Designing an antibody Fv against cystatin-B

The target is cystatin-B, a small inhibitor of cysteine proteases. Its sequence: MPIVGGPGQAKEADASIQQICNKIKACAEKKAGVNFSLFKAISYKTQVVAGTNYFIKVHVGGDVYAHVRVLNLSSNGGELQLTSIKYPKILSDPIEYF

The site spans the end of a helix, the edge of a sheet and the nearby loops. The binder is an antibody Fv with a heavy chain (HC) and a light chain (LC), each numbered sequentially rather than by an antibody scheme. The starting sequences: VH: EVQLVESGGGLVQPGGSLRLSCAASGFTFSDDYMHWVRQAPGKGLEWVASIKLSDGSTSYADSVKGRFTISADTSKNTAYLQMNSLRAEDTAVYYCARGDPEFVISDNFKRFAYWGQGTLVTVSS VL: DIQMTQSPSSLSASVGDRVTITCRASQSIVAFLAWYQQKPGKAPKLLIYSAQVLQSGVPSRFSGSRSGTDFTLTISSLQPEDFATYYCQQSRNLPLTFGQGTKVEIK

Predicted starting complex, target first:
């Protein structure tokens, strides 16, 4: 049985979420003004809009994290757009809708 | 462009009261903060108070708790600092400040991207 | 409270010099550190936030770095308009606190 996560619950990142991060890494670096030597997805939440918003916690090295919001305009692999980044963050900062 | 304009400074006796205003324009975020930071003559910067515009929550430096009240009127994009029981050590230029409203890269909503020109408060008998 | 200790308190340098100002936090602030420039009679201006991110419109000769709780502002080639006092500020914990400032004088 497929498991449907409830709204607002954070899930551990998987390979598909890491692939999203890899695609928007350069944009995230440009927006943050920092080159990230590490960009590892840790956890995420989703929100249904005209497409899907992904809210992803990303480890960017040492004790520093970032939270990114990525819009997928289509659930069938539409265009990904980095719409927001919050940086710096710490591990204990929860993923929130923003 | 973001603009912050303070007003209300002046000369006041110890124990007196004064109300400062900070009129803001050009910002587009609903989740922003307004801050007051002061600088005594010839001295460094001291954070005084902050208000979150979306829910009205406030925070204060220990040196002013119980004497100063920060408030905001979001319909006028204006923050206020009501200063009561003023003391000589409250003499300073008072700046209002806020974060960067251009993009939601808000890692640090308590950094001060925009500042007003300041208003002088002198507490002296 | 988190104390921010700046050094030096003042320095004199010539146009073209490399200038380094340091700021030490009394406990970890991660990368929650900003640098400001203030000229006499003017409000402070944000230069660097998140320890190393340049604010929009700030010249690239300014840079910031972090090593643990030690933070550095560097001006790679000092210009006449860089004569000012510089402050660091932590935003990790309330109360928000500033360093005592570093006055940079042009010889």

Nothing here was measured: every structure and outcome is computed. Initially, HC CDR-H3 forms backbone hydrogen bonds at target S84 and I85, the LC loops gather around target P88, and LC R66 makes a salt bridge with target D63. Each trial is compared with the parent sequence, the best design up to that point.

Trial 1. What follows from F to I at HC position 103, A to W at LC position 31 and F to M at LC position 32? HC F103 grazes target S84 and I85, while both LC residues rest on target P88.

Prediction: The variant is predicted to bind far worse, and its placement is uncertain. Tryptophan may crowd the proline, but the three effects cannot be separated.

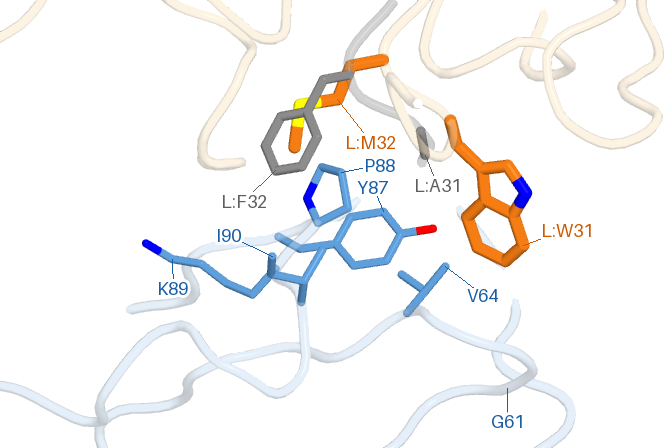
LC A31W and F32M near target V64, Y87, P88 and I90, with old side chains gray, new ones orange and target residues blue. Each close-up shows one of several predicted models, with close polar atoms joined by dashes; some don't hold up in repeat predictions, and the text doesn't count them.

Trial 2. What does D to W at HC position 107 do? This CDR-H3 aspartate lies against target K86.

Prediction: It underperforms in silico, with no reliable binding pose. Replacing a small acid with a bulky neutral ring probably forfeits attraction to the lysine.

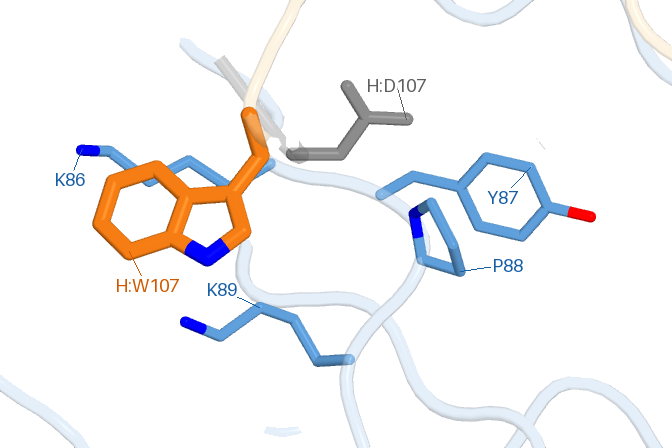
HC D107W beside target K86, Y87, P88 and K89.

Trial 3. How about I to V at HC position 105, A to S at LC position 31 and F to L at LC position 32? HC I105 touches target K31, and the LC pair meets target P88.

Prediction: Binding is predicted to be worse, and no dependable complex emerges. Two smaller side chains and a more polar one may together weaken hydrophobic packing.

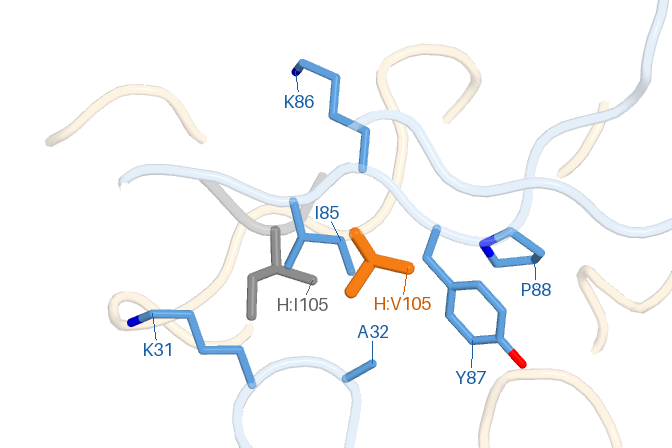
HC I105V with target K31, A32 and I85 to P88.

Trial 4. What happens with F to N at HC position 103? The ring only brushes target S84 and I85.

Prediction: Computed binding is essentially unchanged, and the parent sequence stays. HC N103 finds no lasting partner, while HC I105 picks up target A32. The ring apparently contributes little in this arrangement.

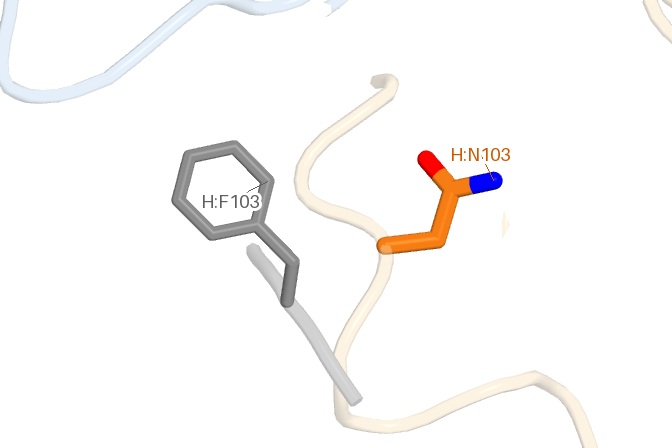
HC F103N, with the old binder overlaid on the new pose.

Trial 5. What if D to W at HC position 107 accompanies S to F at LC position 28 and A to V at LC position 31? The old residues meet target K86, D63 (faintly) and P88, respectively.

Prediction: The combination underperforms badly in silico and cannot be placed with confidence. The tryptophan is unfavorable alone, and the extra LC bulk may add to the cost.

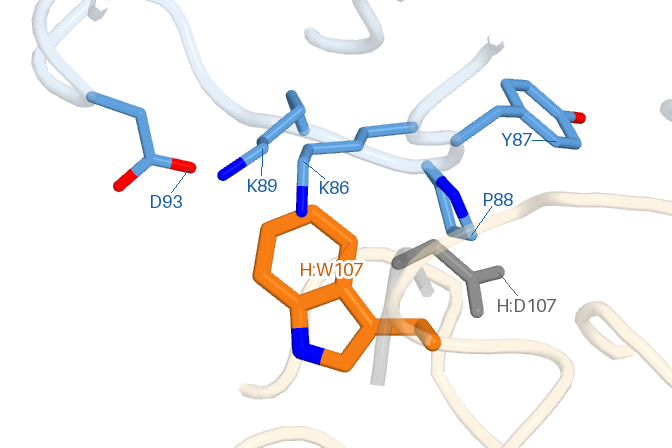
HC D107W near target K86 to K89 and D93.

Trial 6. What comes of I to K at HC position 105, Y to H at LC position 49 and L to R at LC position 54? HC I105 sits against target K31; neither LC residue has a stable contact.

Prediction: This design is predicted to bind better and becomes the parent sequence. HC K105 lies against target K86, and LC F32 gains target I90, while LC H49 and R54 make no lasting contact. Two neighboring lysines offer no charge advantage, so a subtle repositioning may be responsible. No single substitution can be credited.

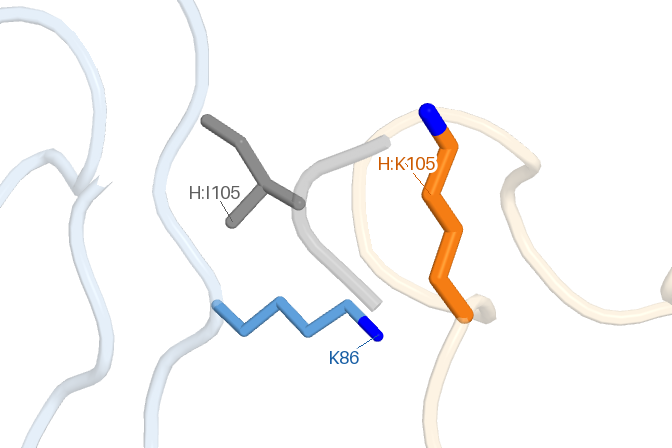
HC I105K beside target K86, with the old binder overlaid on the new pose.

Trial 7. How do F to D at HC position 109, A to L at HC position 113 and V to I at LC position 53 fare? Only LC V53, in CDR-L2, consistently touches the target, at G33 and V34.

Prediction: They underperform in silico. LC I53 meets target V34 and Y87, LC V30 gains target V64, and the HC pair still lacks stable contacts. The longer side chain might hold CDR-L2 away, though the HC substitutions could also reshape CDR-H3.

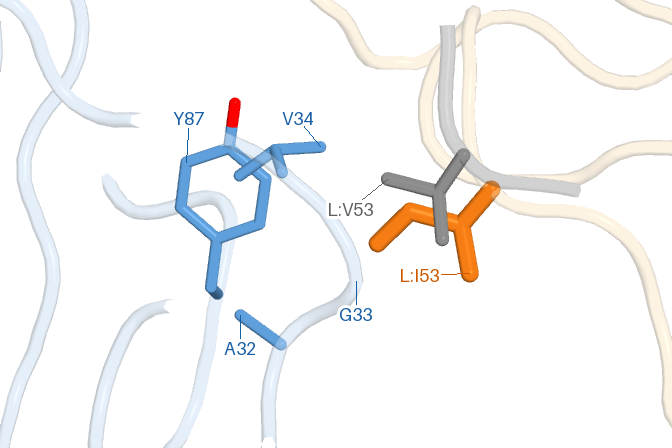
LC V53I among target A32, G33, V34 and Y87.

Trial 8. And N to A at HC position 108, V to T at LC position 30 and V to F at LC position 53? HC N108 skims target D93, LC V30 contacts target D63 and I90, and LC V53 contacts target G33 and V34.

Prediction: Much worse binding is predicted, without a trustworthy pose. A ring may not fit against the target's G33 loop, and threonine is a more polar partner for target I90; either could contribute.

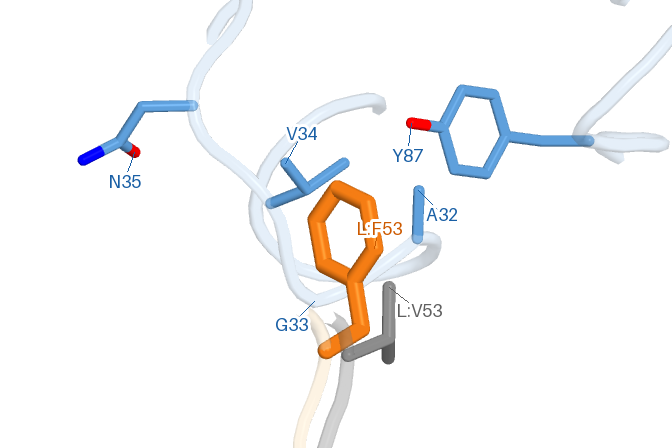
LC V53F near target A32 to N35 and Y87, with the variant overlaid on the earlier design's pose.

Trial 9. What does V to G at LC position 53 bring? The valine leans on target G33 and V34.

Prediction: It outperforms the parent sequence by a wide margin in silico and replaces it. LC G53 only grazes target A32, G33 and V34, and LC Q52 loses target V34, but HC F103 now settles on target L82, T83 and S84. Removing the side chain probably lets the Fv seat more closely, consistent with the results for isoleucine and phenylalanine here.

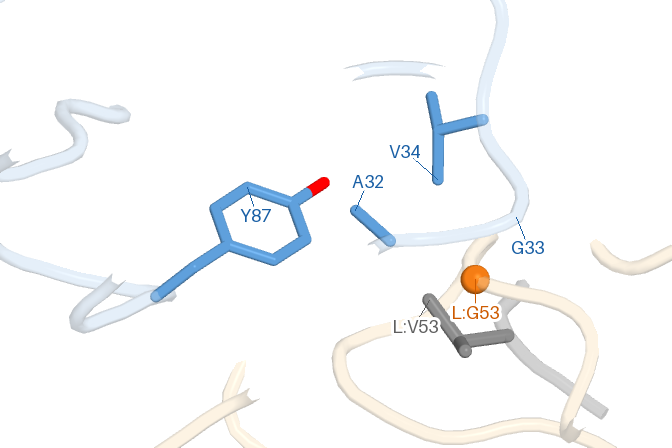
LC V53G with target A32, G33, V34 and Y87.

Trial 10. What is the effect of R to E at HC position 111? The arginine hydrogen-bonds to the backbone of target Y87.

Prediction: The variant is predicted to bind worse. Glutamate cannot donate that bond and makes no stable contact. HC F103 also loses target L82 and T83, and HC K105 loses a backbone bond to target I85, suggesting that the arginine helps position the whole loop.

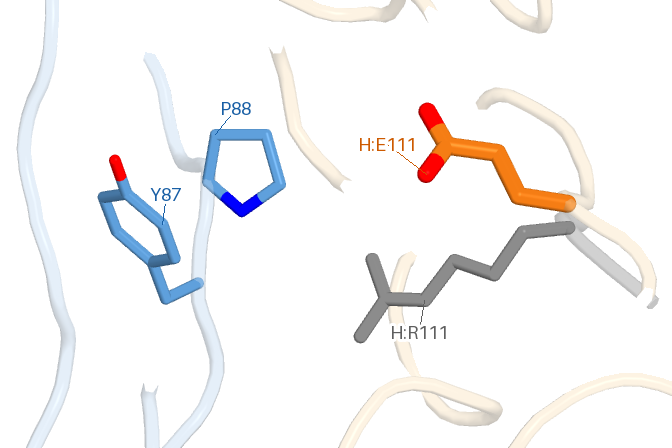
HC R111E near target Y87 and P88.

Trial 11. What about F to K at HC position 109, K to R at HC position 110 and S to T at LC position 91? None of these residues touches the target consistently.

Prediction: The trio outperforms in silico and is carried forward as the parent sequence. The new residues make no stable contacts either, so contacts do not explain the gain.

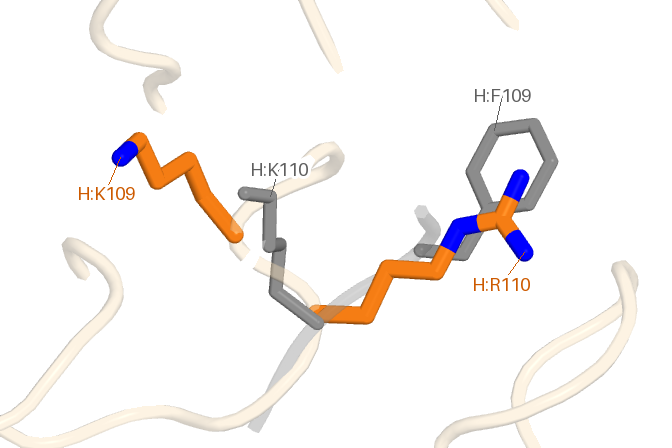
HC F109K and K110R, with the old binder overlaid on the new pose.

Trial 12. What results from F to M at HC position 103, A to G at LC position 31 and H to Q at LC position 49? HC F103 now covers target K31 and L82 to I85, and LC A31 touches target V64 and P88. LC H49 lies on target A32 and Y87, hydrogen-bonding to the A32 backbone.

Prediction: Predicted binding is far worse, and the pose is unresolved. Losing two rings and a methyl group plausibly loosens several contact patches at once.

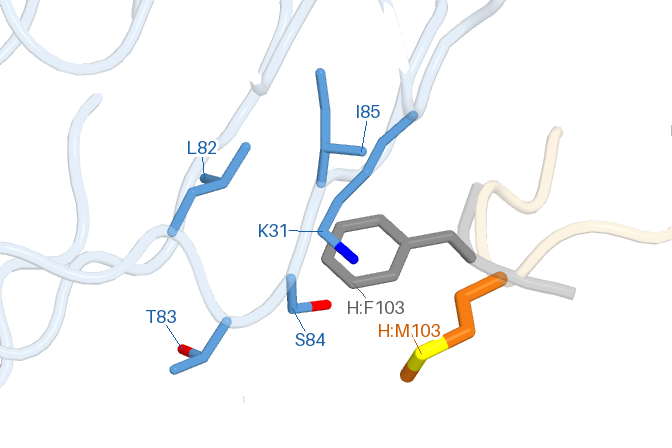
HC F103M against target K31 and L82 to I85.

Trial 13. Suppose F to M at HC position 103 comes with F to W at LC position 32 and S to T at LC position 50? HC F103 covers the same patch, and LC F32 contacts target P88 and I90. LC S50 touches target Y87 and P88, hydrogen-bonding to the Y87 backbone.

Prediction: This set underperforms severely in silico. The pose shifts: HC M103 has no stable contact, LC W32 keeps only target P88, and LC T50 keeps only packing on target Y87. Despite new contacts elsewhere, HC K105 loses both its backbone bonds, to target I85 and Y87. Added bulk around the proline may displace the Fv.

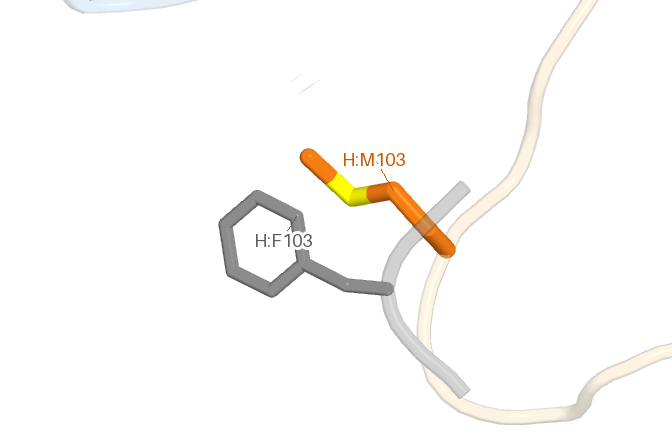
HC F103M, with the old binder overlaid on the new pose.

Trial 14. How does the design respond to K to I at HC position 105, R to I at HC position 111 and A to L at LC position 31? HC K105 pairs backbone to backbone with target I85 and Y87, HC R111 bonds to the target Y87 backbone, and LC A31 touches target V64 and P88.

Prediction: It is predicted to bind much worse. HC I105 merely brushes target I85 to Y87, and HC I111 has no stable contact. LC L31 adds target Y87, and HC S106 gains a backbone bond to it, but these seem insufficient to replace the lost hydrogen bonds.

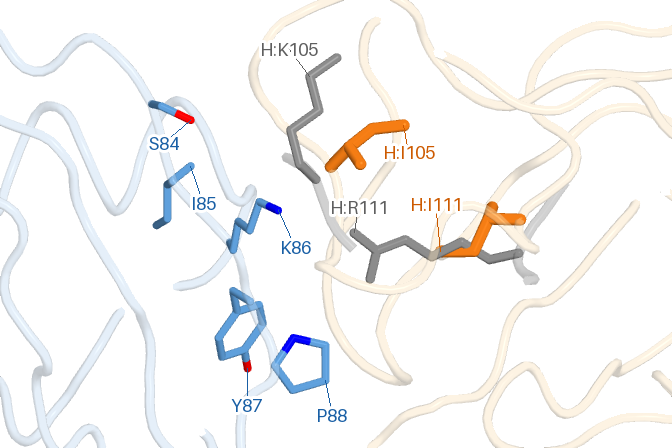
HC K105I and R111I alongside target S84 to P88.

Trial 15. What does K to F at HC position 105 do alone? The lysine's backbone pairs with target I85 and Y87.

Prediction: In silico, it underperforms by a large margin. HC F105 packs against target A32 and Y87, backbone bonding shifts to HC F103 and V104, and HC F103 loses target K31, L82 and T83. The ring seems to pull the loop out of register.

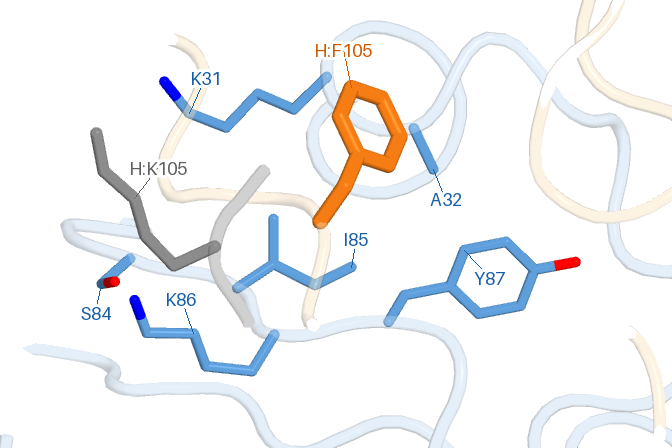
HC K105F among target K31, A32 and S84 to Y87.

The best design overall comes from trial 11 and is predicted to bind far better than the start, with a confidently modelled interface. It carries HC I105K, F109K and K110R, plus LC Y49H, V53G, L54R and S91T. Its sequences: VH: EVQLVESGGGLVQPGGSLRLSCAASGFTFSDDYMHWVRQAPGKGLEWVASIKLSDGSTSYADSVKGRFTISADTSKNTAYLQMNSLRAEDTAVYYCARGDPEFVKSDNKRRFAYWGQGTLVTVSS VL: DIQMTQSPSSLSASVGDRVTITCRASQSIVAFLAWYQQKPGKAPKLLIHSAQGRQSGVPSRFSGSRSGTDFTLTISSLQPEDFATYYCQQTRNLPLTFGQGTKVEIK

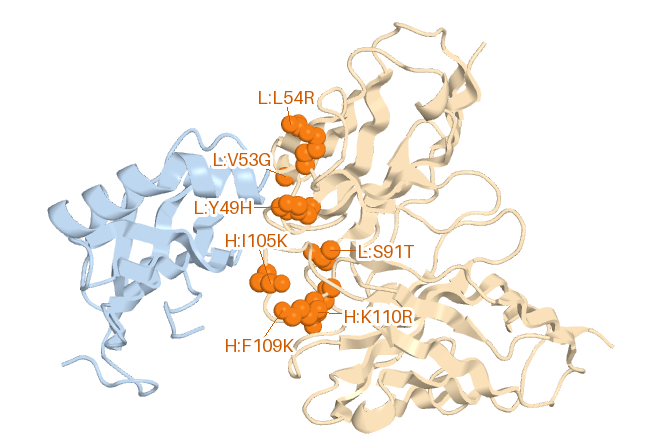
The final complex, with the target pale blue, the binder pale orange and side chains that differ from the start as orange spheres.

What does this target want from a binder? The predictions favor a CDR-H3 that pairs with the backbone of target I85 and Y87, with lysine at HC 105 and arginine donating a hydrogen bond from HC 111. An acid at HC 107 forms salt bridges with target K86 and K89. HC V104 packs on target A32 and Y87, and HC F103 covers the strand from target L82 to I85, although its ring appears dispensable in the starting pose.

On the LC, the predictions favor glycine at position 53, beside R54, whose backbone bonds to target G33. LC H49 and S50 supply hydrogen bonds to the target backbone, V30, A31 and F32 provide nonpolar packing around target P88 and I90, and R66 pairs with target D63. They disfavor aromatic bulk at HC 105 or 107, an acid at HC 111 and larger side chains at LC 53. Every replacement at LC 31 or 32 also underperforms in silico, though always alongside other substitutions.